Q: A lysine sits on a helix of XisI, a protein from Nostocales, near a cluster of isoleucines. An antibody Fv is modelled against that surface.

The target sequence is: MDKLEKYRQIIVSIVEKHAKYKPSHGRIEALSICDQESDNYLLMDTGWDKTGRVHAVVFHVRIIDSKIYIEWDGTERGITTHIGT

The starting Fv is: VH: QVQLQESGPGLVKPSETLSLTCTVSGGSIDSVLDQWGWIRQPPGKGLEWIGSILSVEVTFYNPSLKSRVTISVDTSKNQFSLKMNSMTAADTAVYYCARAEPLVKGSILFLTGIIFDYWGQGTLVTVSS VL: QSALTQPPSVSGAPGQRVAISCTGSSAYIGAGNYVHWYQQLPRTAPKLLIYGNTNRPSGVPDRFSGSQSGTSASLVITGLQPEDEADYFCQSTNSSSGHSVFGTGTKVTVL

The two are predicted to dock like this:
């Protein structure tokens, strides 16, 4: 398994695990969206709550030119721990 | 903040298996991009990386030790563990557990560019009959 | 043999400048591979000193600086203090294998 394919498998595992541990609230669900053809990896909340439509990217990671980009991190804790904080 | 503590036997007989556990407090081991590592240091010598594990159970092992090392994670106990088979006198060392964070520069994640930012106190393991 | 080589020792008087080299291959230094540095005071665990070639974590004095050029990295201590007497290790990870390695270590002696 080459380096890039190993990274894809790690990222897919992370998105899927994070989706499993996110609490569900009735009509809101977490969707893992992993498209290896375009190298886009997302976790989304979708559904309805008391205030209306919920449709939000929780986090978004891309691979472009063999580099891993954190495109969006909407998690409370962050995907990584920051040094010195 | 995050604290790590090694636990396990201080004395192991030759050919036996070492089992160490690292207990993490003040933070969650279930951080999805951090790695949890084992590093050892023979008395008076340098640091040797043994291996690391992501909470999704992907492992990286020092190739010189890989045949006899297993690292595992137990997220329910907030612990990770080291098992090392076929111990010899050359394996006598202080064993450290550590948290490893990937390097982030701007929006770019260097998934394997790991930085050991928190270390346990270390535990001496002596291999002797 | 470690893939990262450091001088076994360096020394300086208080207030002086010392430099510690860390030399490897492009599999470990340069080309997207970053060097981190650790200080180990006697009978204690290592402590992160520099990360990503040049960055100081909070609490590390600015007399410690790091750099990288080619397949070498360097840690410089200016204004050397008695409490800087310690062992210093570089570390990096091969980006292809995920294998991490520590340098051979350098003892800094304050005269």
């Amino acid at each position: 398994m080459d380096k890039l394919e190993k990274y894809r498998q790690i990222i897919v595992s992370i998105v899927e695990k994070h989706a499993k541990y996110k609490p569900s609230h009735g009509r809101i669900e977490a969707l893992s969206i992993c498209d290896q053809e375009s190298d886009n990896y997302l976790l989304m909340d979708t559904g309805w709550d008391k205030t209306g439509r919920v449709h939000a990217v929780v986090f978004h990671v891309r691979i472009i030119d063999s580099k891993i980009y954190i495109e969006w991190d909407g998690t409370e804790r962050g995907i990584t721990t920051h040094i010195g904080t | 903040q995050v604290q790590l503590q090694e636990s396990g036997p201080g004395l192991v007989k030759p050919s036996e298996t070492l089992s160490l556990t690292c207990t993490v407090s003040g933070g969650s081991i279930d951080s999805v991009l951090d790695q949890w590592g084992w590093i050892r240091q023979p008395p008076g010598k340098g640091l040797e990386w043994i291996g690391s594990i992501l909470s999704v159970e992907v492992t990286f092992y020092n190739p010189s030790l890989k045949s006899r090392v297993t690292i595992s994670v137990d997220t329910s106990k907030n612990q990770f563990s080291l098992k090392m088979n076929s111990m010899t006198a050359a394996d006598t060392a202080v064993y450290y557990c550590a948290r490893a964070e990937p390097l982030v520069k701007g929006s770019i994640l260097f998934l394997t560019g790991i930085i050991f930012d928190y270390w346990g106190q270390g535990t001496l393991v002596t291999v002797s009959s | 043999q470690s893939a990262l080589t450091q001088p076994p020792s360096v020394s300086g008087a208080p207030g002086q400048r010392v430099a510690i080299s860390c030399t490897g291959s492009s599999a470990y230094i340069g080309a997207g591979n970053y060097v981190h540095w650790y200080q180990q005071l006697p009978r204690t665990a290592p402590k992160l000193l520099i990360y990503g070639n040049t960055n100081r974590p909070s609490g590390v004095p600015d007399r410690f600086s790091g750099s990288q050029s080619g397949t070498s990295a360097s840690l410089v201590i200016t204004g050397l203090q008695p409490e800087d007497e310690a062992d210093y290790f570089c570390q990096s990870t091969n980006s292809s294998s995920g294998h991490s390695v520590f340098g051979t270590g350098t003892k800094v002696t304050v005269l």

How do they meet?

A: Structures and outcomes here are all computed, with no experiment behind them. Numbering runs sequentially along each chain, and residues not marked heavy or light are the target's.

The lysine, K17, forms a salt bridge with heavy D30. CDR-H1 and CDR-H2 cover its helix around I10 and I14. CDR-H3 pairs backbone to backbone with the strand at I68 and I70 and reaches the loop at T81 and I83. The light chain contributes little.

Q: What does heavy V32D+L33M do in CDR-H1?

A: It is predicted to strengthen binding and becomes the baseline. Heavy V32 rests against I14 and I79. The aspartate keeps that packing and adds a salt bridge to K17 and a hydrogen bond to H18, plausibly suiting the polar rim of this greasy patch. Heavy M33 retains I14 but gives up the leucine's contacts with I79 and T80. CDR-H2 also trades contacts at K17 for others at K6 and Q9. This design cannot separate the two mutations.

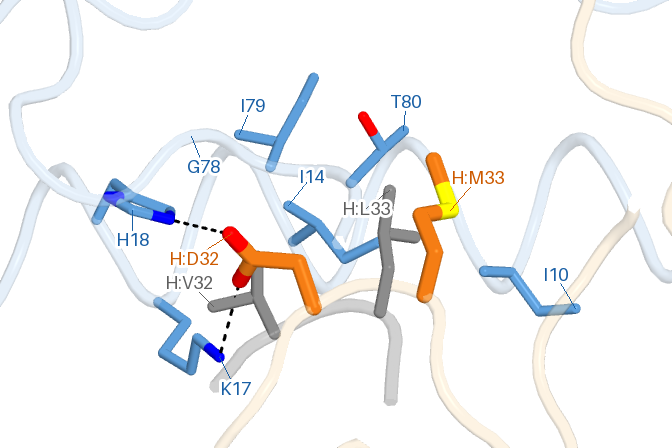
Heavy V32D+L33M near I14, K17, H18 and I79, with old side chains gray, new ones orange and target residues blue. In every panel, a dashed line is a polar contact in that particular model; only those that persist from model to model count as bonds in the text.

Q: And heavy R99K+L109F in CDR-H3?

A: The pair is predicted to be severely damaging. In the baseline, heavy R99 hydrogen-bonds to the T85 backbone, while heavy L109 pairs with the I68 backbone and lies against I68 and T80. The mutant cannot be placed reliably, so its contacts are unknown. Lysine's shorter reach or phenylalanine's bulk could be responsible.

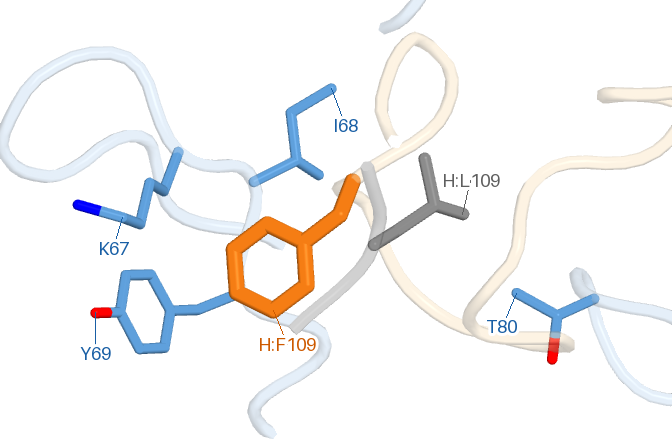
Heavy L109F near I68 and T80, overlaid on the baseline pose.

Q: How does heavy D34Q+V56Y fare?

A: It is expected to hurt badly. Heavy D34 in CDR-H1 normally hydrogen-bonds to T81, and heavy V56 in CDR-H2 fits against S13 and I14. Both replacements are larger and might crowd the interface, but no trustworthy arrangement emerges to show it.

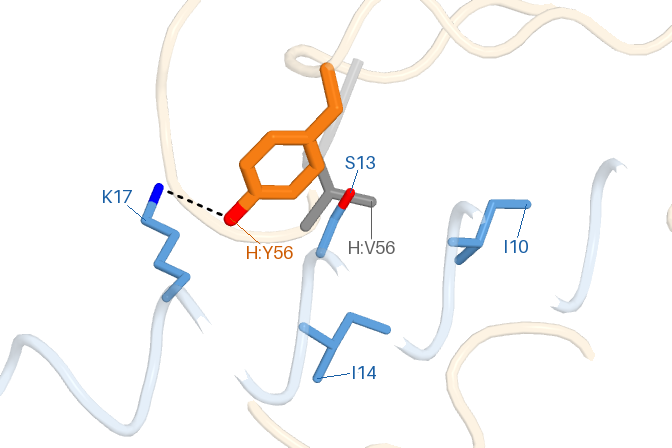
Heavy V56Y beside S13, I14 and K17.

Q: What about heavy S31A+Y118W?

A: It is predicted to be tolerated, with no real gain, so the baseline stays. Heavy S31 only grazes K17, and the alanine only grazes T81. At the end of CDR-H3, heavy W118 lies against G84 as the tyrosine does, without the hydrogen bond to its backbone. That bond appears dispensable.

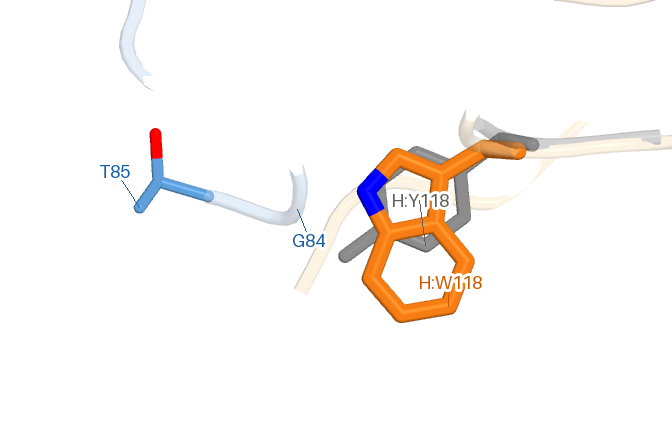
Heavy Y118W beside G84 and T85.

Q: What comes of heavy L109F+I115Y?

A: Binding is predicted to weaken sharply, and the complex again has no dependable geometry. Aromatic rings replace the leucine on the I68 strand and the isoleucine against I83. Both designs containing heavy L109F fare alike, which suggests a tight space there, though that mutation never appears alone.

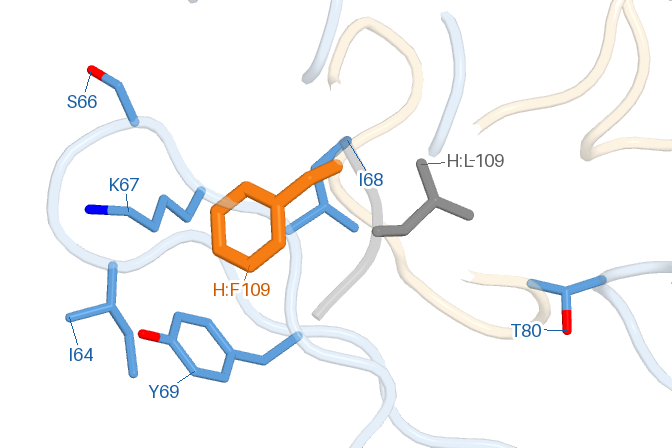
Heavy L109F near K67, I68 and Y69, overlaid on the baseline pose.

Q: And heavy L54F+F60H in CDR-H2?

A: This design is predicted to diminish binding greatly. Heavy F54 still touches I10, as the leucine does. Heavy H60 hydrogen-bonds to K6 but loses the phenylalanine's packing on K6 and I10. A polar bond may be poor compensation for that hydrophobic cover, or the new ring at heavy 54 may fit badly.

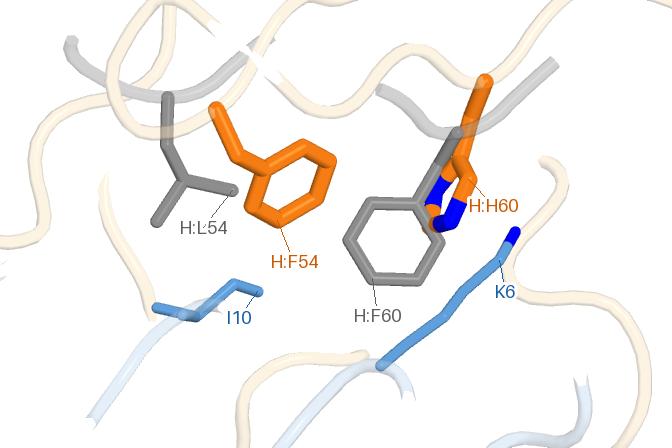
Heavy L54F+F60H with K6 and I10.

Q: What does heavy T112D do?

A: It is predicted to boost binding and joins the baseline. The threonine in CDR-H3 merely brushes Y7. The aspartate forms a salt bridge with K3, and its backbone hydrogen-bonds to Y7. As a lone mutation it earns the credit, probably by giving the lysine a complementary charge.

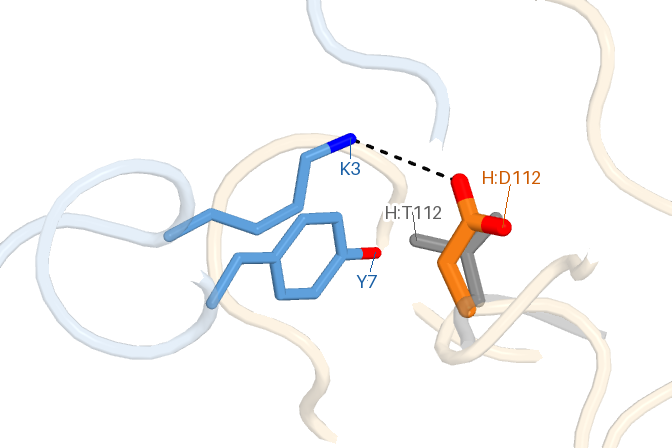
Heavy T112D with K3 and Y7.

Q: How about heavy S107R, in the same loop?

A: Predicted binding is essentially unchanged, and the serine stays. The arginine keeps the backbone bond with I70, leans on Y69 and forms a salt bridge with E71. The contacts do not explain why these additions bring no gain.

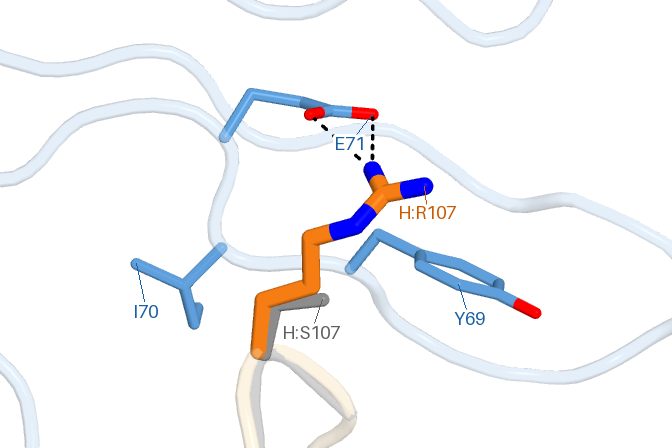
Heavy S107R with Y69, I70 and E71.

Q: What happens with heavy D32N+S107D?

A: That is expected to hurt. Heavy N32 still sits against I14 and I79 but loses the K17 salt bridge and its contacts with H18. Heavy D107 keeps the backbone bond to I70 while bringing a negative charge near E71. Lost attraction and new repulsion could each contribute.

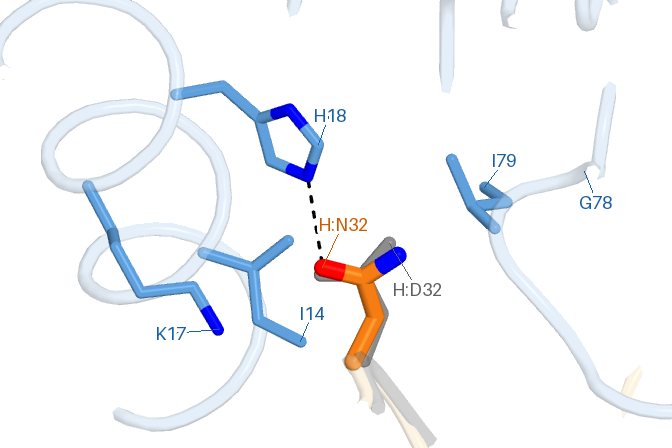
Heavy D32N near I14, K17, H18 and I79.

Q: And heavy D32N+D112S?

A: It is predicted to weaken binding substantially. The asparagine again lets go of K17 and H18, while heavy S112 hardly reaches K3 and lacks the bond to Y7. Heavy D117 also loses its hydrogen bond to the G84 backbone. Removing charge partners at both ends of the helix is a likely cause.

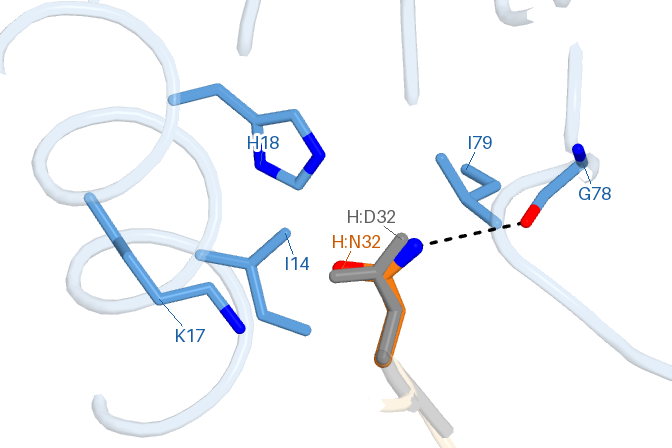
Heavy D32N with I14, K17, H18, G78 and I79.

Q: What is the outcome for heavy D30G+D32E?

A: The pair is predicted to be very damaging. Glycine removes the salt bridge from heavy D30 to K17 and makes no lasting contact. Heavy E32 keeps I14 and H18 and, along with heavy M33, gains a backbone bond to I79, but it too misses K17. The longer acid apparently puts its charge in the wrong place, leaving the lysine without either partner.

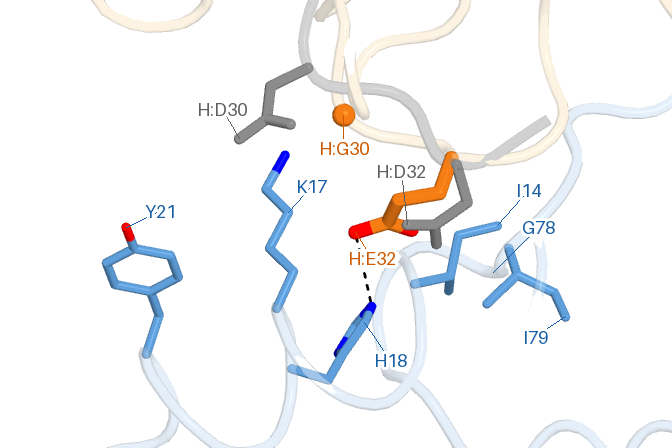
Heavy D30G+D32E near K17, H18, Y21 and I79.

Q: What does heavy I108E do in CDR-H3?

A: It is predicted to be tolerated, without improving on the baseline. The glutamate lies along K67 and Y69 like the isoleucine and forms no salt bridge with the lysine. Elsewhere, heavy D112 gains a hydrogen bond to Y7 and heavy L109 loses touch with T80.

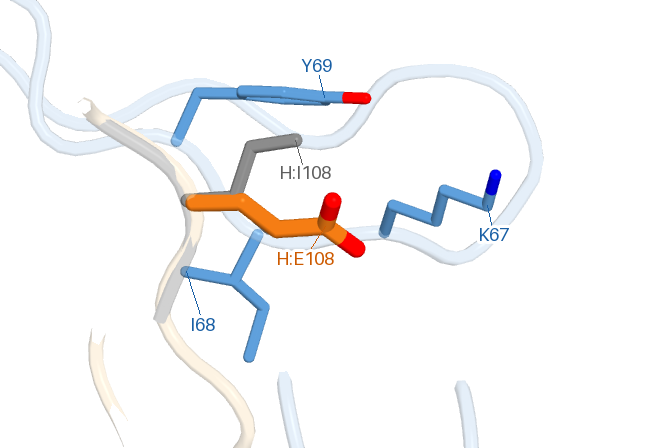
Heavy I108E with K67, I68 and Y69.

Q: And heavy I108Y?

A: It is expected to neither help nor hurt, so the isoleucine remains. The tyrosine covers the same K67 and Y69, and heavy S107 now touches Y69 too. With branched, acidic and aromatic side chains performing alike, this position is probably partly exposed.

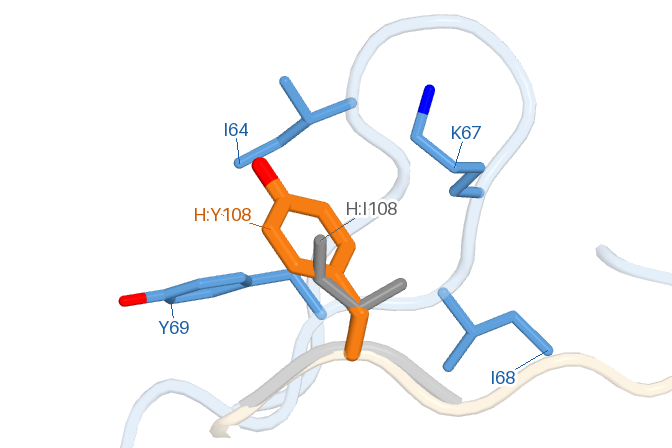
Heavy I108Y with K67, I68 and Y69.

Q: How does heavy M33F+E101T turn out?

A: It is predicted to be advantageous, and both mutations are carried forward. Where the methionine reaches only I14, heavy F33 spans I14, I70 and I79, plausibly filling a hydrophobic hollow between helix, strand and loop. Heavy T101 in CDR-H3 keeps the glutamate's packing on T81 and I83 without its charge. Heavy D34 settles against T81, while heavy D112 loses its backbone bond to Y7. Either mutation could supply the gain.

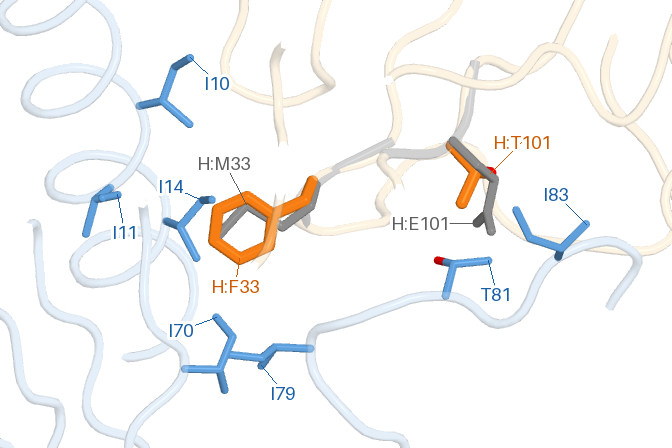
Heavy M33F+E101T among I14, I70, I79, T81 and I83.

Q: What about heavy D32V?

A: Restoring the valine is predicted to diminish binding drastically. The K17 salt bridge and H18 hydrogen bond vanish, and the antibody shifts, leaving the valine against H18 and F59. Heavy F33 moves off I14 and picks up F59 and V61, and heavy D34 abandons T81 for a salt bridge with R77. This single change shows that the aspartate matters in this baseline, probably by holding CDR-H1 in register.

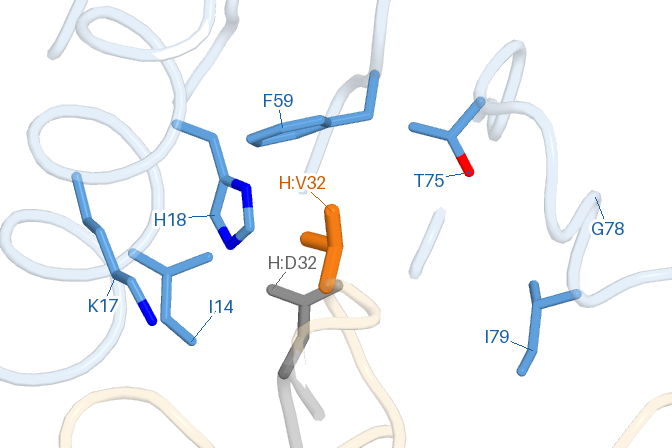
Heavy D32V with I14, K17, H18, F59 and I79.

Q: Which design is best overall?

A: The one carrying heavy V32D+L33F+E101T+T112D relative to the start. It is predicted to bind far more strongly than the starting Fv, with a confidently modelled interface.

Its sequence is: VH: QVQLQESGPGLVKPSETLSLTCTVSGGSIDSDFDQWGWIRQPPGKGLEWIGSILSVEVTFYNPSLKSRVTISVDTSKNQFSLKMNSMTAADTAVYYCARATPLVKGSILFLDGIIFDYWGQGTLVTVSS VL: QSALTQPPSVSGAPGQRVAISCTGSSAYIGAGNYVHWYQQLPRTAPKLLIYGNTNRPSGVPDRFSGSQSGTSASLVITGLQPEDEADYFCQSTNSSSGHSVFGTGTKVTVL

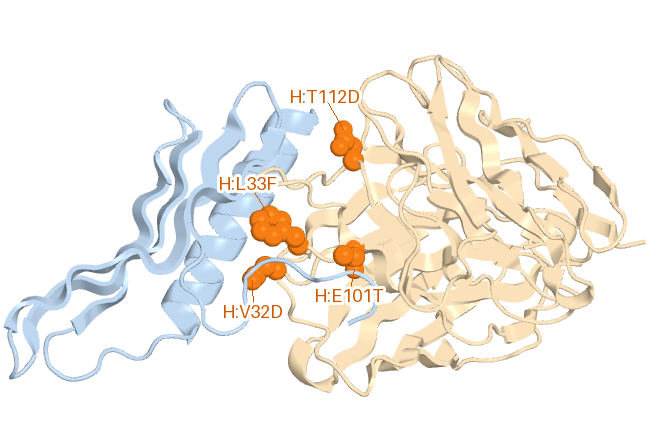
The final complex, with the target pale blue, the antibody pale orange and side chains that differ from the start as orange spheres.

Q: What does this target want from a binder?

A: The predictions favor a hydrophobic center flanked by well-placed acids. The clearest preferences are aspartate at heavy 32, meeting K17 and H18 with heavy D30 nearby, and aspartate at heavy 112, meeting K3. Between them, the best design covers the isoleucines with heavy F33, L54, V56, F60, L109, L111 and I115, and meets T81 with heavy D34 and T101. Heavy 107 and 109 pair with the strand through their backbones, while heavy 108 accepts varied side chains.

The predictions disfavor valine at heavy 32. With less certainty, because those mutations come in pairs, they also argue against asparagine or glutamate there, losing heavy D30, an acid beside E71, histidine at heavy 60, and larger aromatics at heavy 54, 56, 109 or 115.